Side-chain replacements in an antibody Fv against a GntR family regulator

The target was a GntR family transcriptional regulator from Thermotogae, possibly a single domain of it: MWFSVDFSSHVPVYKQIKEKIKALISVGILKKGDFVPSIRSLAEDLGVNLNTVARAYRELVLEGVLQPVRGEGYVVAELDRETFVAKMLDEFKRVVDECKKAGIDQNVLLDVIKEVFGRDEK

The starting antibody Fv, numbered sequentially along each chain, was: VH: QITLKESGPTLVKPTQTLTLTCTFSGFSLDDDDTAVSWIRQPPGKALEWLASIQSKIIRFNNPSLKSRLTVTKDTSKNQVVLTMTNMDPVDTATYYCARQYVETADEVSDVIWGQGTLVTVSS VL: DIQMTQSPSSLSTSVGDRVTITCRASQDYGVEVAWYQQKPGKAPKLLIYANSFLQSGVASRFSGSGSGTDFTFTISSLQPEDVATYFCQQDGDNVYTFGQGTKLEIK

This is the structural model for those sequences.
Amino acid sequence: MWFSVDFSSHVPVYKQIKEKIKALISVGILKKGDFVPSIRSLAEDLGVNLNTVARAYRELVLEGVLQPVRGEGYVVAELDRETFVAKMLDEFKRVVDECKKAGIDQNVLLDVIKEVFGRDEK
Amino acid sequence: QITLKESGPTLVKPTQTLTLTCTFSGFSLDDDDTAVSWIRQPPGKALEWLASIQSKIIRFNNPSLKSRLTVTKDTSKNQVVLTMTNMDPVDTATYYCARQYVETADEVSDVIWGQGTLVTVSS
Amino acid sequence: DIQMTQSPSSLSTSVGDRVTITCRASQDYGVEVAWYQQKPGKAPKLLIYANSFLQSGVASRFSGSGSGTDFTFTISSLQPEDVATYFCQQDGDNVYTFGQGTKLEIK
């Protein structure tokens, strides 16, 4: 459907949903005013309880990424794409800093980036 | 306006199978963003979640009771049914059904409970 | 499986006092907590959802806070009608877990 989640990950599923929706917005697949799937539809596709999707959507609304539309569902908010991308890069910087504090070498991180981008190049 | 009513036996013998039905009024079970849960409470003790159902396919059972529980949804009768096998005196409790209403663009989150039904497991 | 440890198990205090009840999750799997009030012979009543959101029709003296593994429920000024047992409940990872409950009494 839209994406999959990893139940074996230490990252909570609701966070994975948030990050995947933000990613679709950042690359332009989801645009301002587009509807995201209903909570029920996404929960059924992912095999998660309704509260997991509801939490993800509520937090995205609080962050200004989604906007509720009474009687219709949720749409991508009018958040500027550049601002949205900047927020994603700030989170990336935070994770990189944690890796740096753990003593992970810069070249290891660069190799991970290359691996991820190579996976998507098919 | 929305009500839930639990129905079924109030006395069950050890080893028998308990079947409880939750009947909804004022609400259709096919409506979006709704989960129905079964919760029990032994006299004087804490609440214990048993199972939840979101669709005919999406169901979750308490892992400690998983093999004993079956939950099904009959939208044509507006009912959710709990089946619990191999009843034991320790399963004596008040059994509730509850509709967990998920916060959405349309409505605020809420949980509506039935009145509960006491099920006694005894010889 | 996430365990919810609720404390204290019972509490006796005076009308007008501030009441604080805590729940601690065994792990931070993205836990959100709801708080329920249960009076004898009745079904639980939802007071607080998603850690801190006040349910419609619930008095403003009730509040919730917390994140991660530590969650707090507060009654700012205890009233006689608040005598009840209070439960926290989490809904992480397709499993629901209730705390053991806190029985609240007035001296």

All structures and all effects of sequence changes were predicted by computation, not measured.

The first trial made the light-chain replacement Y29I in CDR-L1, where the tyrosine only grazed target P12. Predicted binding was far weaker than for the starting design, which remained the reference, the best design so far. The variant could not be placed reliably on the target, and the tyrosine's marginal contact did not explain so large a loss.

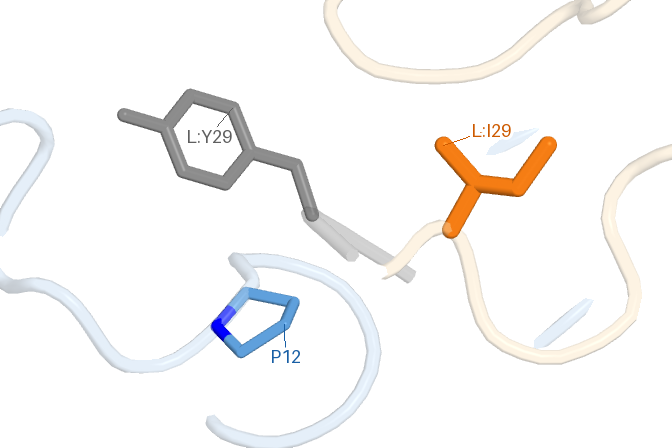
Light-chain Y29I laid onto the reference pose near target P12, with the old side chain gray, the new one orange and the target blue. Here and below, any dashes link polar atoms that lie close in one sampled model; the text counts only contacts that most of the models share.

The second trial combined heavy-chain F60S with light-chain E32Y. F60 had rested against target V48 and N49, while E32 formed salt bridges with target R55 and R58, close to the like-charged E59. The pair weakened predicted binding greatly and gave no dependable pose. Losing the aromatic packing, the charge pairing or both could have been responsible.

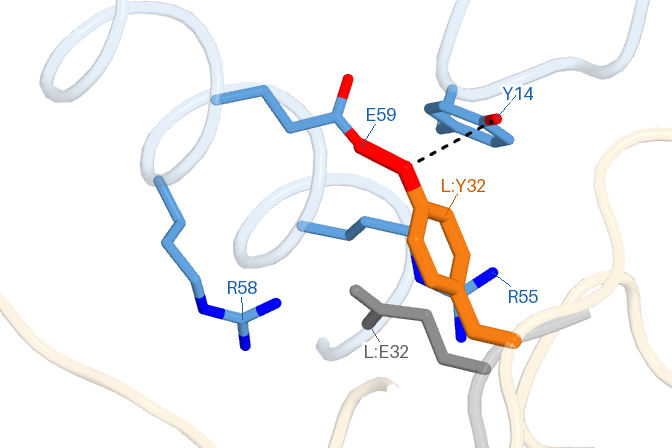
Light-chain E32Y with target Y14, R55, R58 and E59.

The third trial introduced heavy-chain E103D and A105V in CDR-H3. E103 had brushed target I39, R58 and Y74, and A105 lay against target P68 and Y74. Predicted binding was about the same, and neither replacement was kept. D103 stayed peripheral, while V105 met target V69, R70 and G71 and hydrogen-bonded through its backbone to Y74. Heavy-chain V102 lost its packing against target L50, so gains and losses may have cancelled.

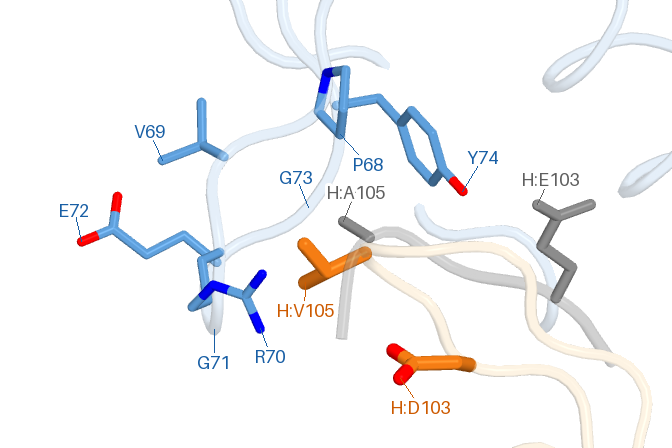
Heavy-chain A105V and E103D beside the target stretch from P68 to Y74.

In the fourth trial, light-chain G30D replaced a glycine whose backbone hydrogen-bonded to target R55. This left predicted binding essentially unchanged, and the glycine stayed. The aspartate preserved that bond, adding salt bridges to target K15 and R55 and a hydrogen bond to Y14. The cost of stripping water from charged groups may have offset these additions.

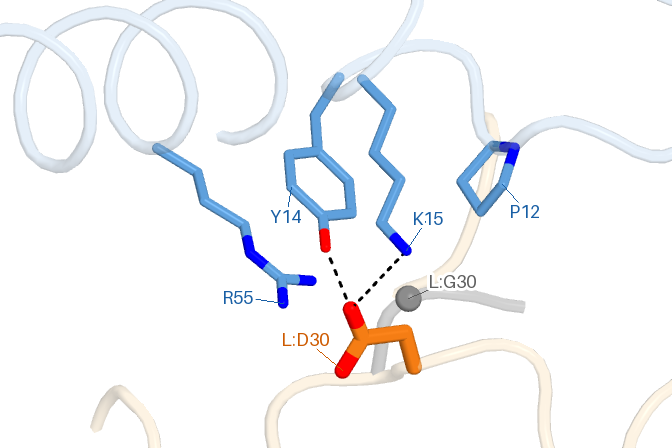
Light-chain G30D with target P12, Y14, K15 and R55.

The fifth trial paired heavy-chain T104I with light-chain A50L, at positions in faint contact with target Y74 and R58, respectively. Much weaker binding was predicted, and both were discarded. No reliable complex emerged. The bulkier hydrophobic side chains may have crowded the interface, though neither was tested alone.

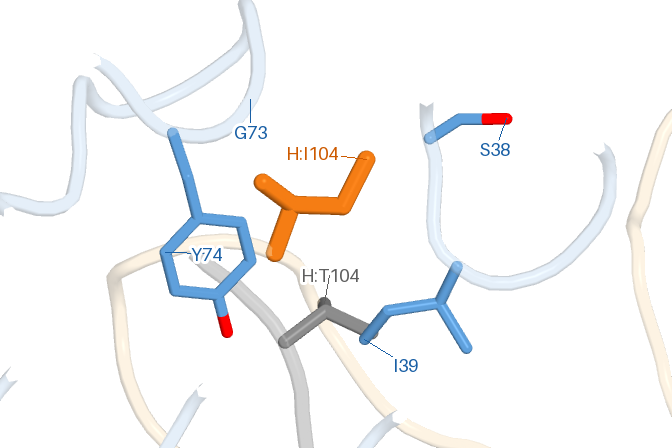
Heavy-chain T104I laid onto the reference pose, with target S38, I39, G73 and Y74.

The sixth trial tested heavy-chain D31A in CDR-H1, where the aspartate had no consistent target contact. Predicted binding was stronger, and the variant became the reference. The alanine only skimmed target R40, but contacts changed in CDR-H3: heavy-chain Y101 gained packing and a backbone hydrogen bond with target N51, and heavy-chain E103 settled against target A54. Heavy-chain Q100 and light-chain D91 gave up their hydrogen bonds to N51. The benefit was probably indirect, perhaps because removing a charge from a run of aspartates let the neighbouring loops sit differently.

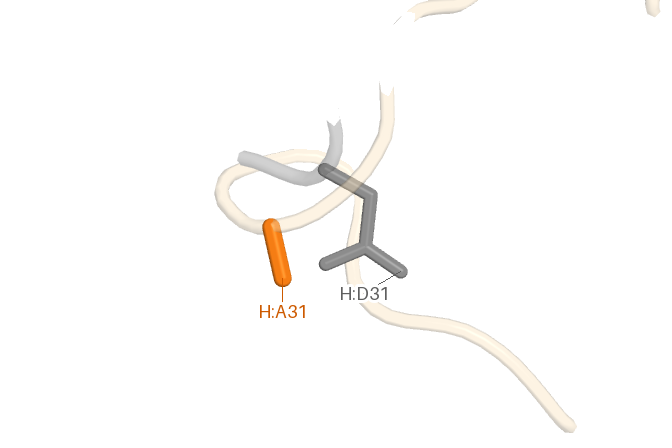
Heavy-chain D31A, with the earlier binder laid onto the new pose.

The seventh trial made heavy-chain Q54I and E103F. Q54, in CDR-H2, had hydrogen-bonded to the backbone of target V48 and L50, while E103 now had a salt bridge to target R58 and a backbone hydrogen bond to N51. There was little difference in predicted binding, so the reference stood. I54 touched target L50 without the hydrogen bonds. F103 lay against target R58 and bonded through its backbone to N51 and R58. A loss at one position may have masked a gain at the other.

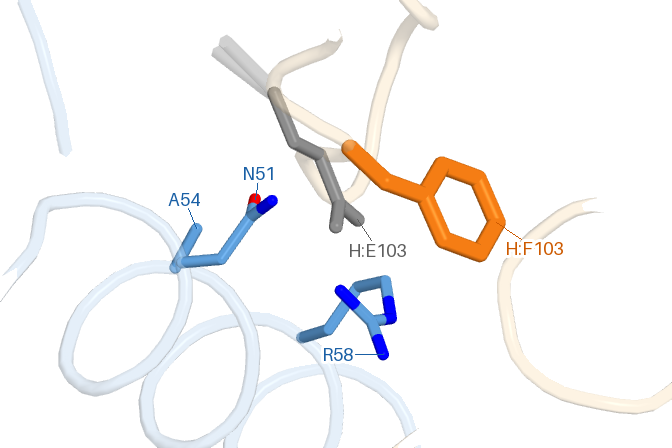
Heavy-chain E103F with target N51, A54 and R58.

The eighth trial joined heavy-chain I58F to light-chain D28Y. I58 had leaned on target E44, and D28 scarcely reached target P12. The variant was predicted to bind more weakly and was set aside. F58 contacted target G47 and V48 instead of E44, heavy-chain F60 lost its packing against V48, and light-chain Y28 found no steady partner. The new ring may have competed with F60 for space, although the light-chain replacement could also have contributed.

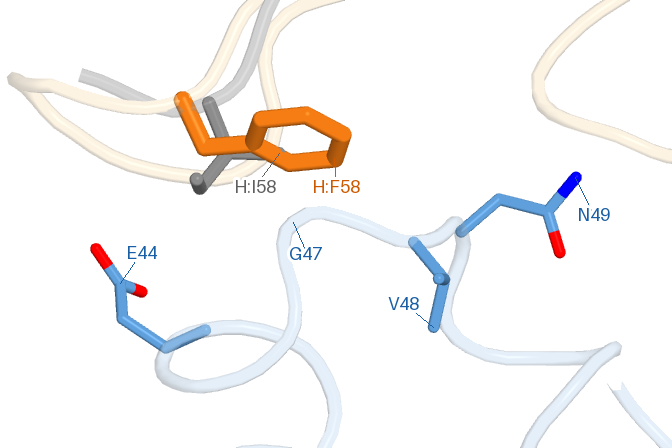
Heavy-chain I58F with target E44, G47, V48 and N49.

In the ninth trial, heavy-chain D33A accompanied heavy-chain E103F. The old residues had formed salt bridges with target R40 and R58, respectively. Predicted binding strengthened, and both replacements joined D31A in the reference. A33 kept only a glancing contact with R40, while F103 again lay against R58, with backbone hydrogen bonds to it and to target N51. Heavy-chain T104 gained packing against target I39, and heavy-chain A105 against R58. An aromatic ring can pack well along an arginine, which may have helped seat CDR-H3, but neither replacement was tested alone.

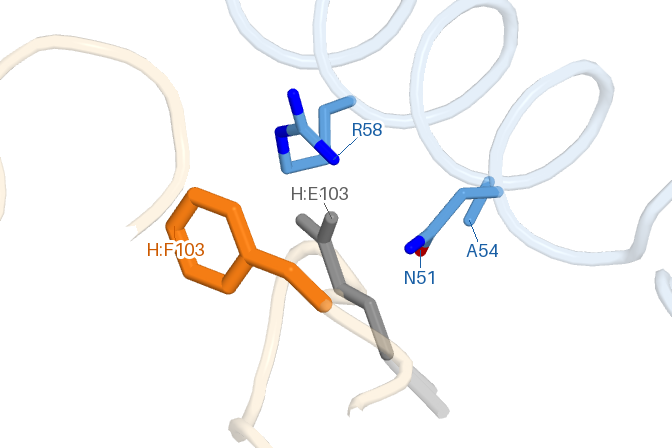
Heavy-chain E103F among target N51, A54 and R58.

The tenth trial combined heavy-chain Y101T with light-chain D93F. The backbone of Y101 had hydrogen-bonded to target N51, whereas D93, in CDR-L3, had no lasting contact. Predicted binding fell sharply, and the pair was dropped. Although F93 reached target F7 and V13, T101 lost the bond to N51, and heavy-chain F103 and A105 lost interactions with target R58. The added hydrophobic contact apparently could not make up for a disturbed CDR-H3.

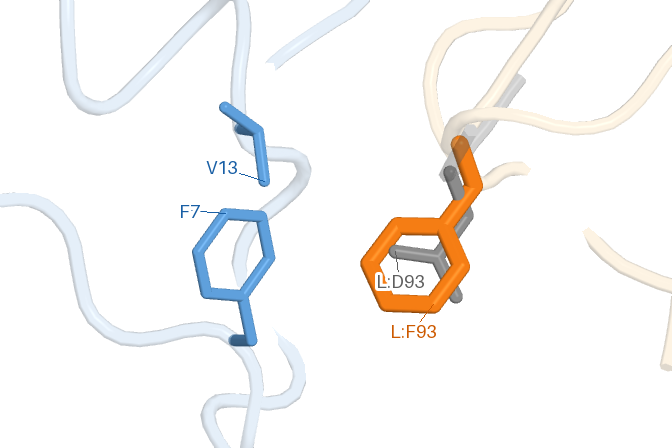
Light-chain D93F with target F7 and V13.

The eleventh trial made heavy-chain I58R alone, replacing the isoleucine that rested on target E44. Weaker binding was predicted, so the isoleucine was retained. The arginine contacted target E44 and G47, but hydrogen-bonded to the glutamate's backbone instead of pairing with its charge. Together with the phenylalanine variant, this suggested that the site suited a compact aliphatic side chain better than a larger one.

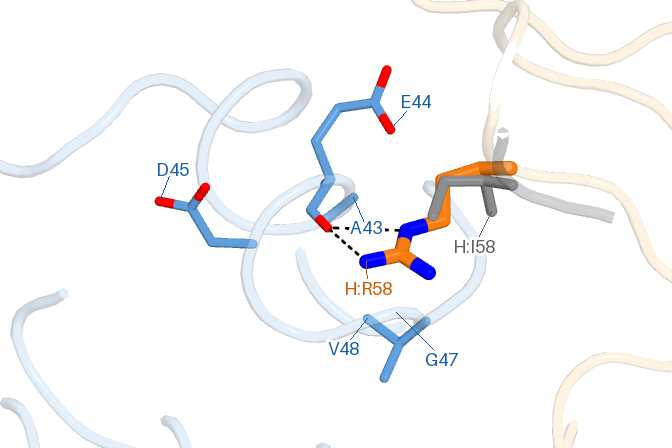
Heavy-chain I58R with target A43, E44, D45, G47 and V48.

The twelfth trial returned to heavy-chain A105V, with the alanine now nestled against target R58, V61 and Y74. Predicted binding held about level, and the reference did not change. Valine touched the same residues, suggesting that there was room for its extra methyl groups but little to gain from them.

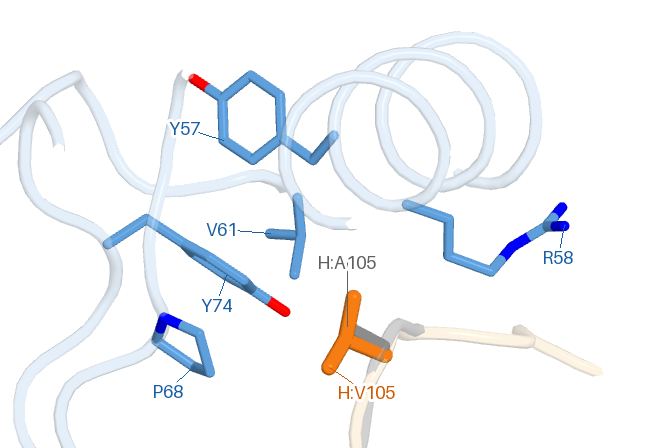
Heavy-chain A105V with target Y57, R58, V61, P68 and Y74.

The thirteenth trial introduced heavy-chain D32E and F103D. D32 had held target R40 through a salt bridge and a backbone hydrogen bond, and F103 engaged target N51 and R58. The result was far weaker predicted binding, and neither was adopted. E32 hydrogen-bonded to target S38 and touched R40 without the salt bridge. D103 merely grazed target Y74, while heavy-chain Y101, V102 and T104 also lost contacts. Aspartate at 103 had been tolerated in the third trial, when that position was hardly engaged. Here it may have undone the closer fit of CDR-H3, though the lost pairing with R40 could also have mattered.

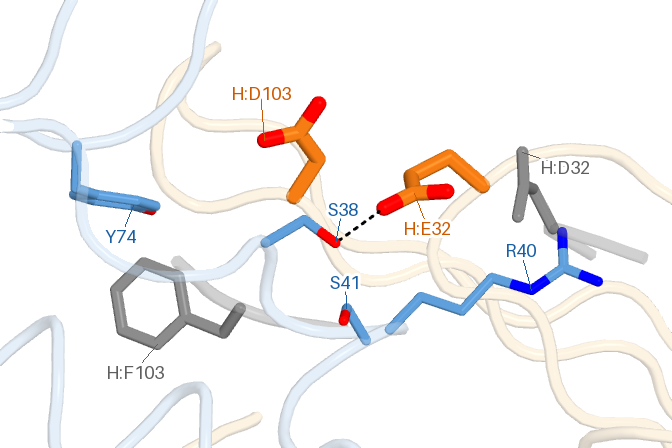
Heavy-chain F103D and D32E with target S38, R40, S41 and Y74, the earlier binder laid onto the new pose.

The fourteenth trial paired heavy-chain A33G with light-chain N94D. A33 had lightly touched target R40, while N94 lay against target V48 and hydrogen-bonded to the backbone of G47 and N49. Binding was predicted to be much weaker, and the reference was kept. G33 remained marginal, and D94 had no steady target contact. Unlike the asparagine amide, a carboxylate cannot donate a hydrogen bond to a backbone carbonyl, which offered a likely reason. Added flexibility from the glycine could not be excluded.

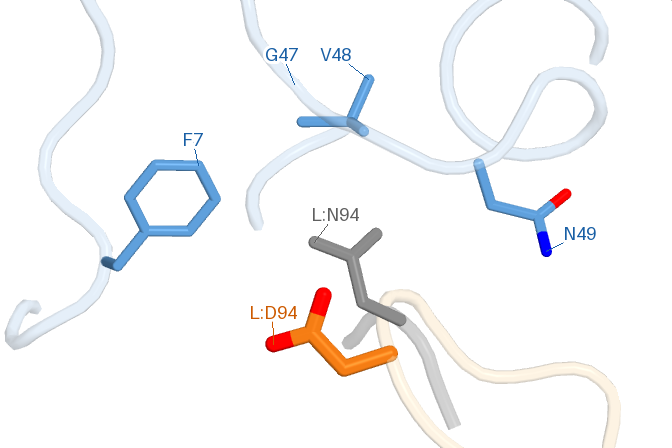
Light-chain N94D with target F7, G47, V48 and N49.

The fifteenth trial tested light-chain E32G, at the glutamate that bridged target R55 and R58. Predicted binding weakened greatly, and the glutamate stayed. Glycine retained only a trace of contact with R55. This single replacement pointed to the charge pairing as important, consistent with the second trial, in which tyrosine had also removed the charge.

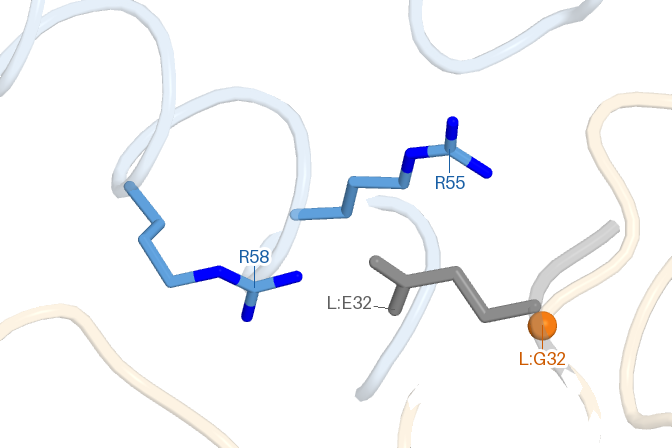
Light-chain E32G with target R55 and R58.

The best design overall came from the ninth trial and carried heavy-chain D31A, D33A and E103F. Its predicted binding was far stronger than that of the starting design, and its interface was modelled with confidence. Its sequence was: VH: QITLKESGPTLVKPTQTLTLTCTFSGFSLDADATAVSWIRQPPGKALEWLASIQSKIIRFNNPSLKSRLTVTKDTSKNQVVLTMTNMDPVDTATYYCARQYVFTADEVSDVIWGQGTLVTVSS VL: DIQMTQSPSSLSTSVGDRVTITCRASQDYGVEVAWYQQKPGKAPKLLIYANSFLQSGVASRFSGSGSGTDFTFTISSLQPEDVATYFCQQDGDNVYTFGQGTKLEIK

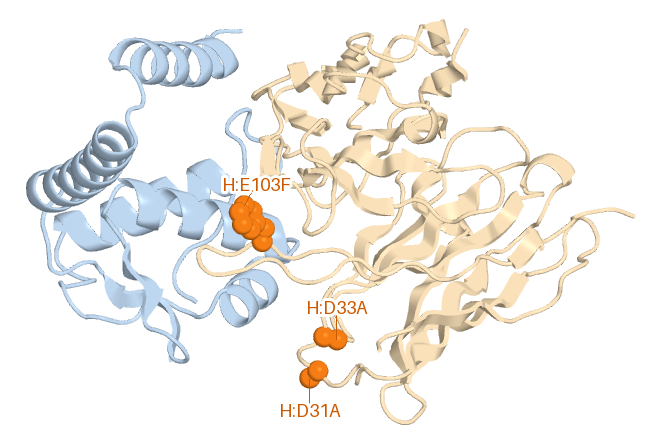
The final complex, with the target pale blue, the binder pale orange and the side chains of heavy-chain D31A, D33A and E103F as orange spheres.

Overall, the predictions favored a binder that engaged the target's helical arginines and its segment from G47 to N51. An acidic side chain at light-chain 32, facing target R55 and R58, had the clearest support. Evidence from paired replacements also favored aspartate at heavy-chain 32 for target R40, an amide at light-chain 94 for the backbone of target G47 and N49, and an aromatic ring at heavy-chain 60 against the same loop. In CDR-H3, the preferred arrangement had aromatic residues at heavy-chain 101 and 103, their backbones bonded to target N51 and the ring at 103 against R58. Alanine or valine served at heavy-chain 105, isoleucine at heavy-chain 58, and alanine at heavy-chain 31 and, alongside F103, at 33.

The predictions disfavored larger side chains at heavy-chain 58, added bulk at heavy-chain 104 and light-chain 50 together, and isoleucine in place of light-chain Y29 despite its slight contact. They favored acidic residues only at particular sites: extra salt bridges from light-chain 30 brought no gain, and the best design did without those from heavy-chain 33 and 103.